The target is a DUF7832 domain-containing protein from Gammaproteobacteria, possibly a single domain of it. Its binding site spans helices, loops and a short stretch of strand, mixing many acidic side chains with hydrophobic ones.

Target sequence: MIVRKYDDIDWHTGGDFPADLNASHARTHIALFLEWAIRRGHESDTLRSLHPDALHSIRQGKLSGKDLLAQCCDDKLTSDDLSETGNGFAQAYYEASYLEDYVDLSDDDLPTLYHEPYDQKKARDICEKLDARFHQWSKQLDHE

The starting binder was an antibody Fv: VH: QITLKESGPTLVKPTQTLTLTCTVSGFKLKKWNIHWIRQPPGKALEWLGVIFATDEKVYNAAFMSRLTITKDNSKNQVVLTMNNMDPVDTATYYCARLKPLIPSLPYWGQGTLVTVSS VL: DIQMTQSPSSLSASVGDRVTITCKASQDIRSWLAWYQQKPGKAPKLLIYDASIRATGVPDRFSGSGYGTDFTFTISSLQPEDIATYFCQQYKSLPWTFGQGTKLEIK

Predicted starting complex, target first:
């Protein structure tokens, strides 16, 4: 099985990354997607097997998706992190639309998407959006 | 649907100033970086500069003495101004939203050919 | 500035042939390299990013490899619709720079 990489903090820190921010600010949007996947049961068997306590802590709100991304996922989101259903969604949605949705939900007063905070309100807003997109994607599969 | 479209003159005389407008649709201009890139006929693409979401600008050193990029978020417009045009500046000019963060889904305008001749 | 040197500048091949194009960066760009296809009168189309990842919707016959300074783009079995100019781009640092392109033609 070929591993698909959906995102990597290193992809963001090239050429036109905000000069006033360090690379850790590229984690937020990736971490929120991963946290959504875990809370909705779309994580891989690999993550469940290797990091069961971390996943439990995410669901309890005791560990952030940023911590998991850095500590367990090498700052990357890959197909090894997601279930078959999660990968189906990510392949259809992540590259094409996720950053668009993330930016559309961002605070208009902040300079860039990388300035967005990692907090419970942002996590809830992103989760609600991802739930809606996932549901829409699932319905499209039924009609095809 | 995300679109960018370049508009402006297609013929400019040597020494004149070129002004091109990039009109965008389908995204919040204030949140994204917009790049200007040109391609002389039969030659490589040349990166001209970027205007950041923050309104900061970075220009290619080869052009920075003649080049200005500005934007108006309320009009969804980014404007390229290039002074003192010369026949070697004949090129197709593109504006692009090259996802400032990853290159995986770039959106290029259709491009506009600008010819510089007497 | 990071210079991108691409070869060959032009290439003639038959349908079904394997086509290989190379790009060399003047300094280490890790994997921050993209490959584009450009047809006459059209804007560039992204095929490959991160040196080896196919953009969504790009046929499997297109592939890329490399890390650091030396990069390769391959079309495994040339099709008539693949007639275009192909070029690389580094996106490690500004100014972003491009290879001069390889014009691909059918014999």

Residues are numbered sequentially along each chain, without an antibody numbering scheme. All structures and binding effects described here were computed, and none was measured.

In the starting model, heavy-chain Lys28, Lys30 and Lys31 met the target loop around Asp108, while heavy-chain Arg97 paired with target Glu100. Both chains surrounded target Asp16 and reached target Trp11 and Glu95. Each design was made from the best design so far, initially the starting one, and compared with it.

## Design 1: heavy-chain Lys28Asn and Lys31Ser

Heavy-chain Lys28Asn and Lys31Ser together gave a far poorer predicted binder. Lys28 had formed a salt bridge with target Asp108, and Lys31 had lain against target Val103 while hydrogen bonding to Ser106 and the backbone of Asp107 and Leu110. The variant could not be placed reliably, but shorter, neutral side chains plausibly lacked the reach and charge for this acidic loop.

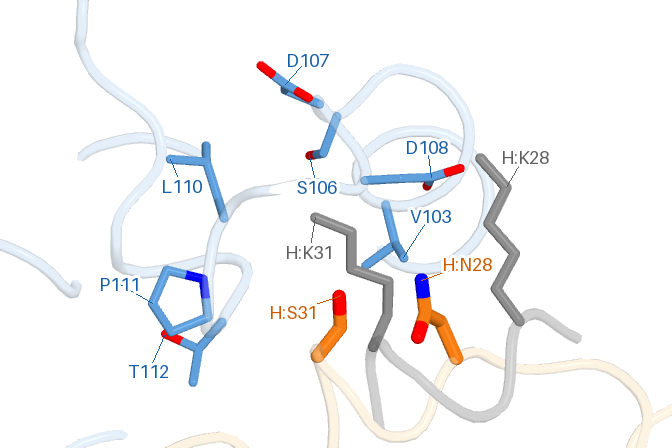
Heavy-chain Lys28Asn and Lys31Ser near target Val103, Ser106 and Asp108, with old side chains gray, new ones orange and target residues blue. These views use one predicted model apiece and draw its polar contacts as dashes; the text goes by what most predictions agree on, which may be fewer bonds.

## Design 2: heavy-chain Leu101Val, light-chain Ile53Val

With heavy-chain Leu101Val and light-chain Ile53Val, the modelled interaction stayed about the same. Heavy-chain position 101 exchanged target Leu99 for Trp11. The smaller light-chain Val53 lost steady contact with target Lys5 and Trp11, and light-chain Tyr49 lost its hydrogen bond to target Glu95. Those contacts were apparently dispensable or compensated for, and neither change was kept.

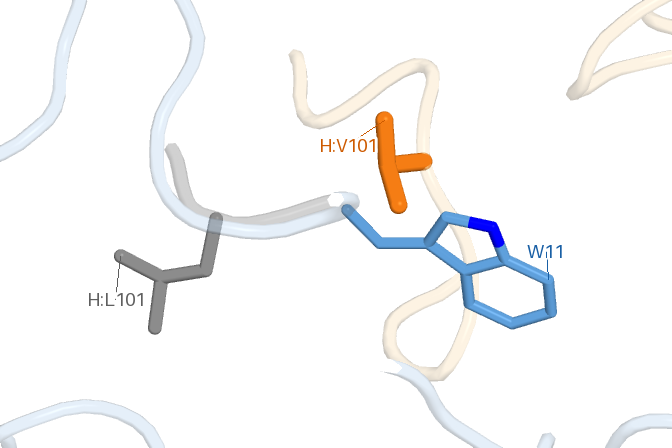
Heavy-chain Leu101Val beside target Trp11, with the old binder laid onto the new pose.

## Design 3: heavy-chain Phe52Tyr, light-chain Lys92Arg

Combining heavy-chain Phe52Tyr with light-chain Lys92Arg weakened the modelled interaction. The phenylalanine had rested against target Asp16, and the lysine had shared a backbone-to-backbone hydrogen bond with target Gly15. Even conservative changes alter size and hydrogen bonding, but without a trustworthy pose neither could be singled out.

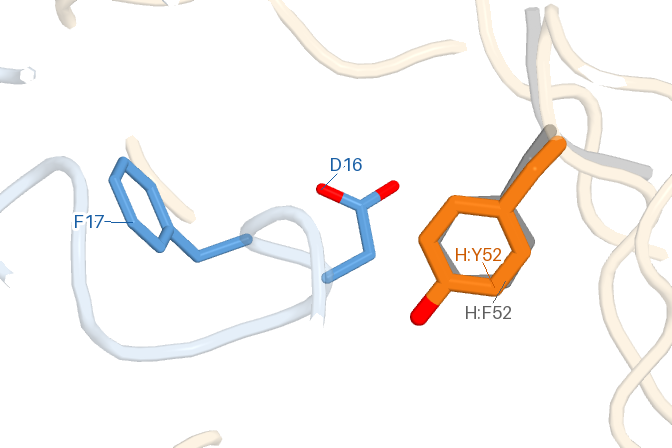
Heavy-chain Phe52Tyr near target Asp16 and Phe17.

## Design 4: heavy-chain Leu101Asn

Heavy-chain Leu101Asn left predicted binding essentially unchanged and was not carried forward. Asparagine still touched target Leu99, heavy-chain Pro100 joined it there, and heavy-chain Lys99 gained a hydrogen bond to the backbone of target Ala96. Extra contacts did not by themselves make a better design.

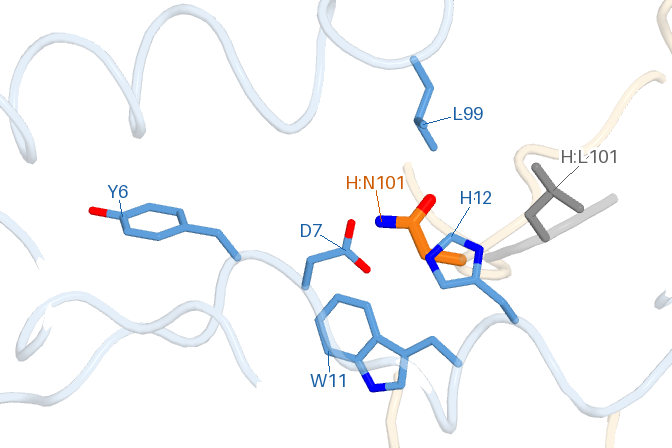
Heavy-chain Leu101Asn near target Asp7, Trp11 and Leu99, with the old binder overlaid on the new pose.

## Design 5: heavy-chain Leu101Phe

Heavy-chain Leu101Phe produced neither a better nor a poorer predicted binder. The ring settled against target Trp11 instead of Leu99. Small, polar and aromatic replacements had now fared alike, suggesting a tolerant position in the starting design, which remained the best so far.

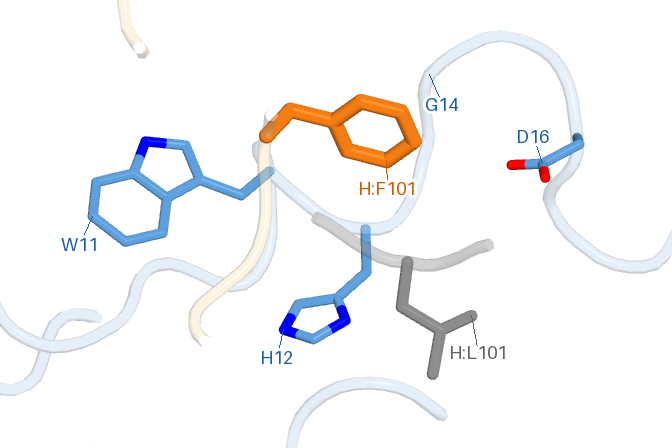
Heavy-chain Leu101Phe near target Trp11, His12 and Asp16, with the old binder overlaid on the new pose.

## Design 6: heavy-chain Leu98Pro, light-chain Arg30Leu

After heavy-chain Leu98Pro and light-chain Arg30Leu, the modelled interaction became much weaker. Heavy-chain Leu98 had only grazed target Asp16, whereas the arginine had formed a salt bridge with target Asp10. No dependable pose emerged. Proline restricts the backbone and may have distorted the heavy-chain CDR3 loop, although its effect was not isolated.

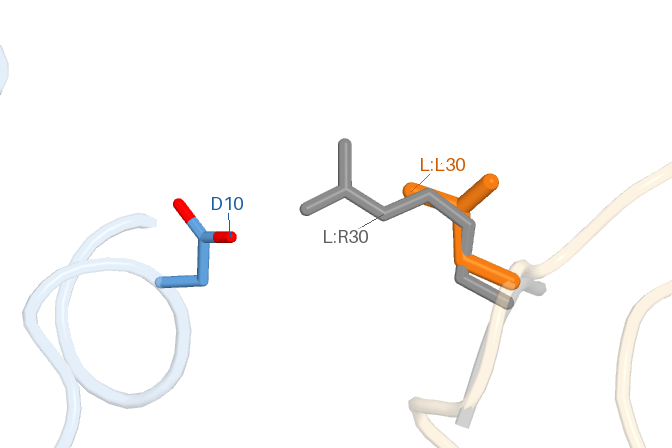
Light-chain Arg30Leu beside target Asp10.

## Design 7: heavy-chain Thr54Ile and Leu105Met

Heavy-chain Thr54Ile with Leu105Met made a poorer predicted binder. Thr54 had been at the edge of contact with target Pro111 and Thr112, and Leu105 had leaned on target Glu95. One change removed a hydroxyl and the other added flexibility, but the new pose was too uncertain to explain the decline.

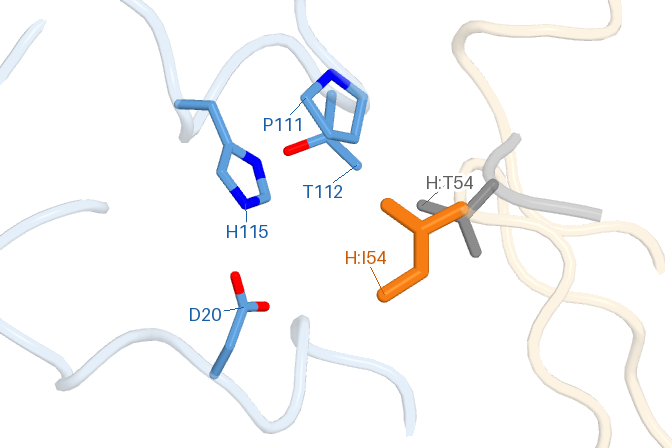
Heavy-chain Thr54Ile near target Asp20, Pro111, Thr112 and His115.

## Design 8: light-chain Arg30Leu and Ile53Tyr

Light-chain Arg30Leu, this time with Ile53Tyr, gave a weaker modelled interaction. Leucine could not reproduce the salt bridge to target Asp10, and tyrosine added bulk where isoleucine had fitted against target Lys5 and Trp11. Crowding was one possible cause, but no reliable placement was available to check it.

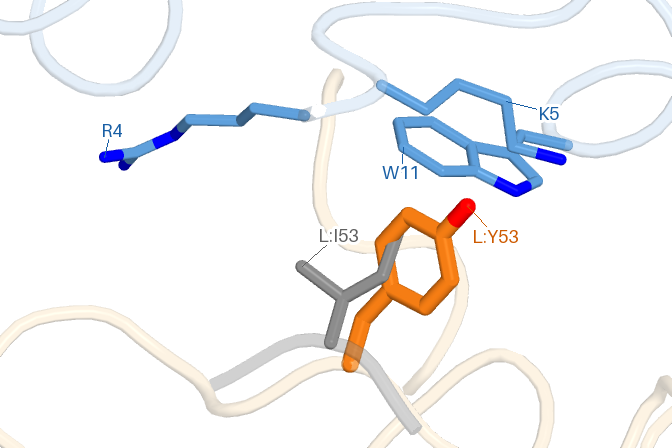
Light-chain Ile53Tyr near target Arg4, Lys5 and Trp11.

## Design 9: light-chain Arg30Lys and Tyr91Leu

Light-chain Arg30Lys and Tyr91Leu yielded a far better predicted binder, which became the best design so far. Lys30 made no lasting target contact, so the salt bridge to target Asp10 was not essential. Leu91, like the tyrosine, only brushed target Gly14 and Gly15.

The gains lay elsewhere: heavy-chain Pro100 met target Leu99, and heavy-chain Leu101 reached target Asp7 and Tyr94. Meanwhile, heavy-chain Trp32 lost contact with target Glu100, and light-chain Thr56 lost its backbone hydrogen bond to target Glu95. The pair may have let the heavy-chain CDR3 loop settle more favorably, though neither change could be credited alone.

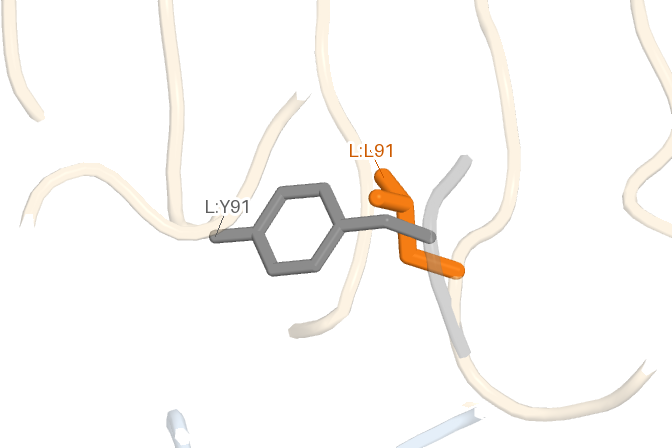
Light-chain Tyr91Leu, with no target residue close enough to be drawn.

## Design 10: heavy-chain Lys28Arg, light-chain Trp96Leu

Heavy-chain Lys28Arg plus light-chain Trp96Leu made little difference to predicted binding, and the pair was set aside. Arginine preserved the salt bridge to target Asp108 and added a hydrogen bond to the backbone of target Val103. Leucine gave up the tryptophan's contact with target Asp16. Both changes may have been harmless, or a gain may have offset a loss.

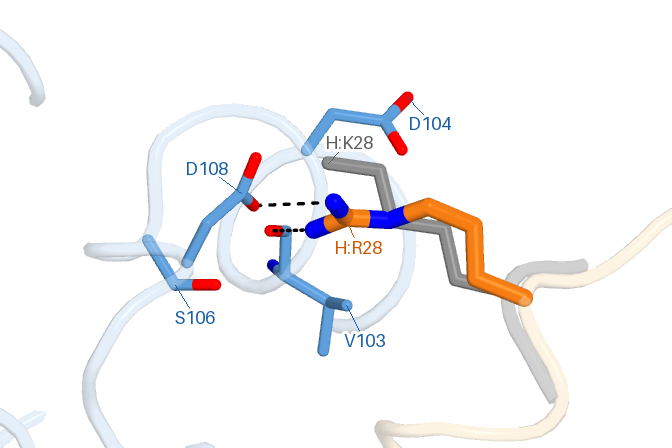
Heavy-chain Lys28Arg near target Val103, Asp104, Ser106 and Asp108.

## Design 11: heavy-chain Lys99Val, light-chain Asp50Ala

With heavy-chain Lys99Val and light-chain Asp50Ala, the modelled interaction got far weaker. Valine lost the lysine's hydrogen bond to the backbone of target Glu95. Alanine still touched target Trp11 but lost both the hydrogen bond to it and the salt bridge to target Lys5. Light-chain Trp32 also traded its hydrogen bond to the backbone of target Asp10 for contact with Thr13. Small nonpolar groups probably could not replace the polar links at one or both positions.

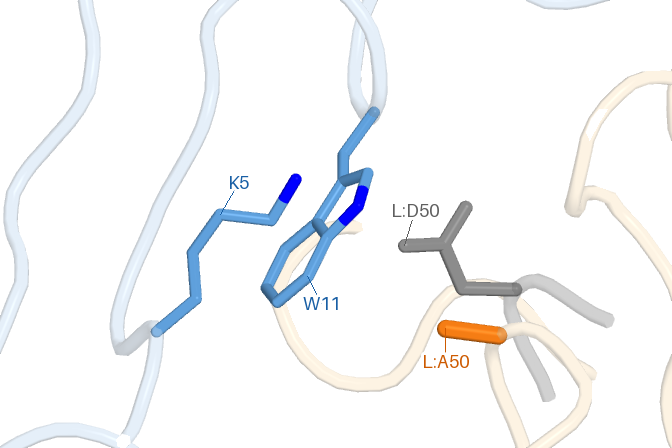
Light-chain Asp50Ala beside target Lys5 and Trp11.

## Design 12: heavy-chain Lys28Phe, light-chain Ser93Asp

Pairing heavy-chain Lys28Phe with light-chain Ser93Asp resulted in a poorer predicted binder. Phenylalanine lost the salt bridge to target Asp108 and found no stable replacement, while aspartate, like serine, hardly reached target Gly15. Both changes made the binder more negative, which likely suited this acidic surface poorly.

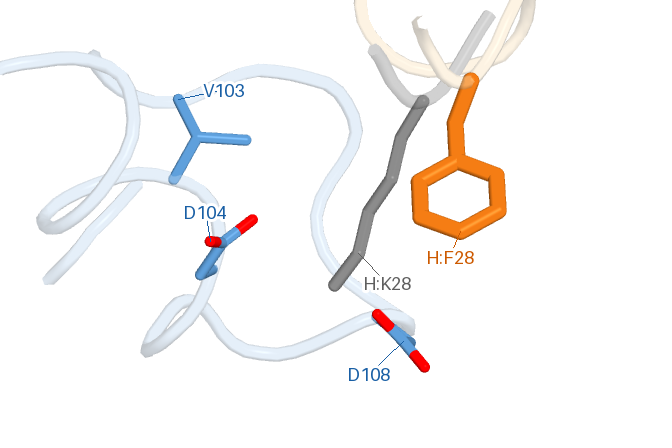
Heavy-chain Lys28Phe near target Val103, Asp104 and Asp108.

## Design 13: light-chain Leu94Tyr

Light-chain Leu94Tyr alone sharply weakened the modelled interaction. Leucine had sat against target Gly15, where the absence of a side chain allows close approach to the backbone. The variant's pose was unresolved, so a poor fit for the larger, rigid ring was only an inference.

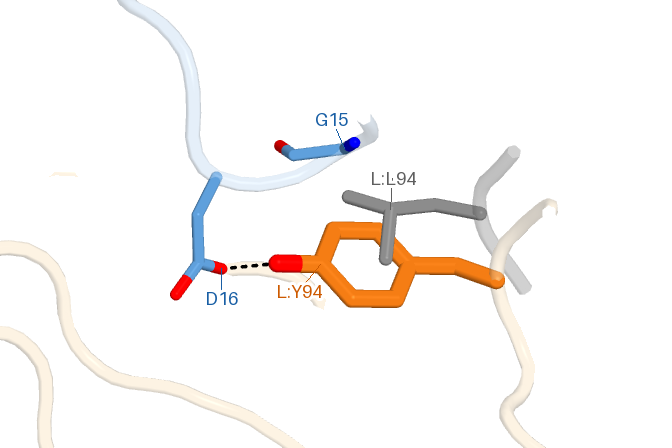
Light-chain Leu94Tyr beside target Gly15 and Asp16.

## Design 14: heavy-chain Leu101Asn

Heavy-chain Leu101Asn, now made on design 9, strengthened the modelled interaction and was kept. Leucine had touched target Asp7, Tyr94 and Leu99; asparagine retained Leu99 and hydrogen bonded to the Tyr94 backbone. Heavy-chain Ile2 and Trp32 gained contact with target Glu100, and heavy-chain Lys28 bonded to the backbone of target Asp104, while light-chain Trp32 lost its bond to the backbone of target Asp10.

The same change had been neutral in design 4. The two light-chain changes had perhaps positioned the loop so that the amide could find a partner.

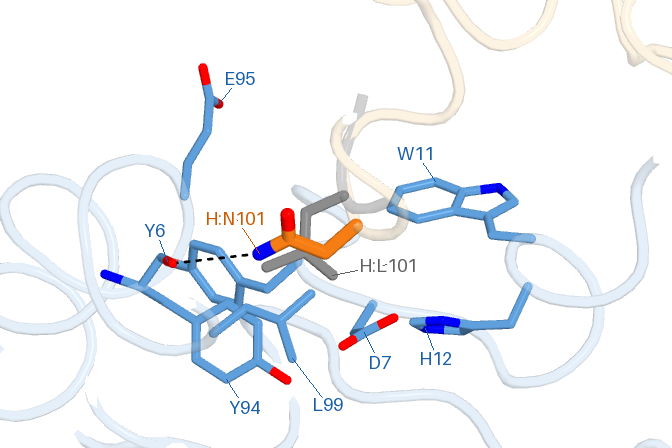
Heavy-chain Leu101Asn near target Asp7, Tyr94, Glu95 and Leu99.

## Design 15: light-chain Ala55Lys

Under light-chain Ala55Lys, predicted binding held about level, leaving design 14 the best so far. Like alanine, lysine only skirted target Glu95, forming no salt bridge despite the opposite charges. Light-chain Tyr49 gained contact with that glutamate, and heavy-chain Thr54 lost contact with target Pro111.

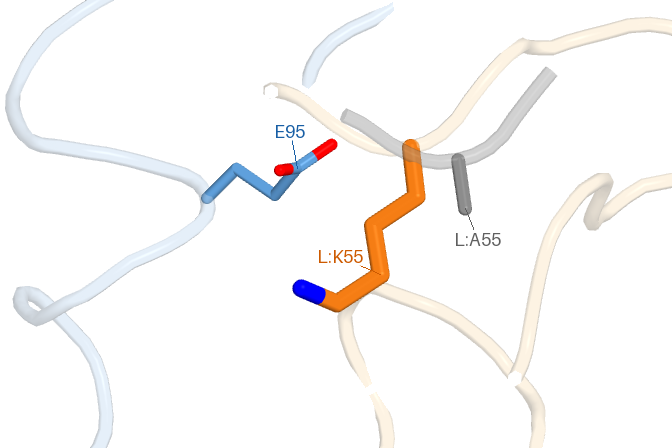
Light-chain Ala55Lys near target Glu95.

## Design 16: heavy-chain Leu98Tyr, light-chain Ala55Lys

Heavy-chain Leu98Tyr together with light-chain Ala55Lys gave a better predicted binder, and both were kept. Since Ala55Lys alone had been neutral, the tyrosine was implicated, by itself or in combination. Yet it made only glancing contact with target Trp11 and Asp16, much as leucine had with Asp16, and the lysine remained marginal to target Glu95.

Heavy-chain Lys28 gained a hydrogen bond to the backbone of target Val103 and packing against Asp104, and heavy-chain Lys99 came to rest on target Glu100. At target Asp16, heavy-chain His35 lost its contacts and heavy-chain Asn33 lost its bond to the backbone. This suggested an indirect adjustment, though the contacts did not fully explain the gain.

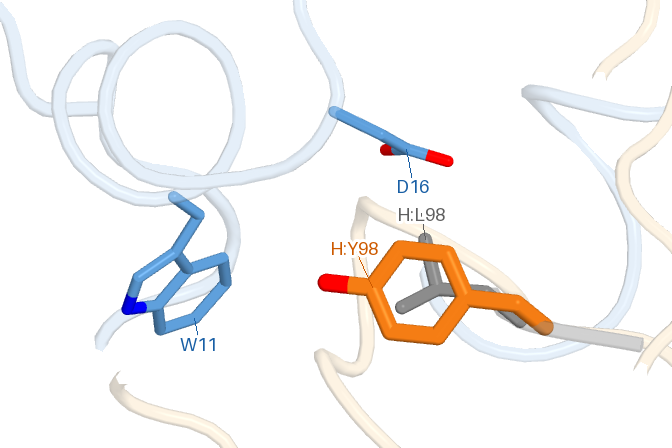
Heavy-chain Leu98Tyr near target Trp11 and Asp16.

## What the predictions favor

Design 16 was the best overall, a far better predicted binder than the start, with a confidently modelled interface. It carried heavy-chain Leu98Tyr and Leu101Asn, and light-chain Arg30Lys, Ala55Lys and Tyr91Leu.

Final sequence: VH: QITLKESGPTLVKPTQTLTLTCTVSGFKLKKWNIHWIRQPPGKALEWLGVIFATDEKVYNAAFMSRLTITKDNSKNQVVLTMNNMDPVDTATYYCARYKPNIPSLPYWGQGTLVTVSS VL: DIQMTQSPSSLSASVGDRVTITCKASQDIKSWLAWYQQKPGKAPKLLIYDASIRKTGVPDRFSGSGYGTDFTFTISSLQPEDIATYFCQQLKSLPWTFGQGTKLEIK

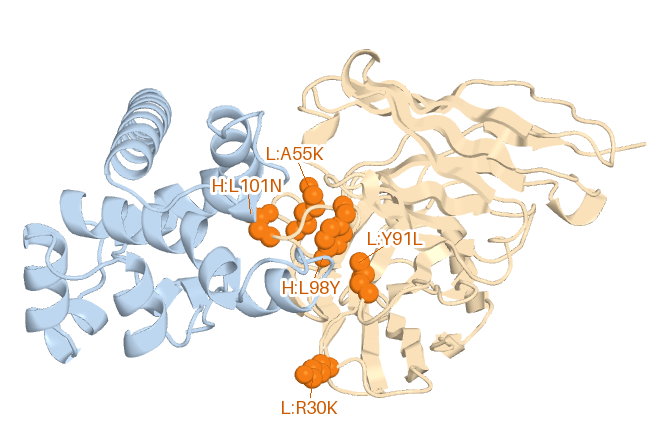
The whole final complex, with the target pale blue, the binder pale orange and side chains that differ from the start as orange spheres.

The predictions favor long, positive side chains that actually reach the target's acidic surface. Heavy-chain Lys28 and Lys31 engaged the target stretch from Val103 to Leu110, with arginine apparently tolerated in place of Lys28. Heavy-chain Arg97 and Lys99 both formed salt bridges with target Glu100.

They also favor hydrophobic cover, from heavy-chain Trp32 and Pro100 at target Leu99, and from heavy-chain Pro103 and light-chain Trp32 and Ile53 at target Trp11. Polar partners completed the site: acidic light-chain Asp50 for target Lys5 and Trp11, light-chain Tyr49 and Thr56 for target Glu95, and heavy-chain Asn33 for target Asp16. Light-chain Lys30 with Leu91 was preferred despite little direct contact. On that background, so was a small amide at heavy-chain position 101, followed by tyrosine at heavy-chain position 98 alongside light-chain Lys55.

The clearest thing to avoid is tyrosine at light-chain position 94, where leucine fitted against target Gly15. Less certainly, because these changes came in pairs, the predictions disfavor removing the charges at heavy-chain positions 28, 31 and 99 or light-chain position 50, and placing proline at heavy-chain position 98 or leucine at light-chain position 30.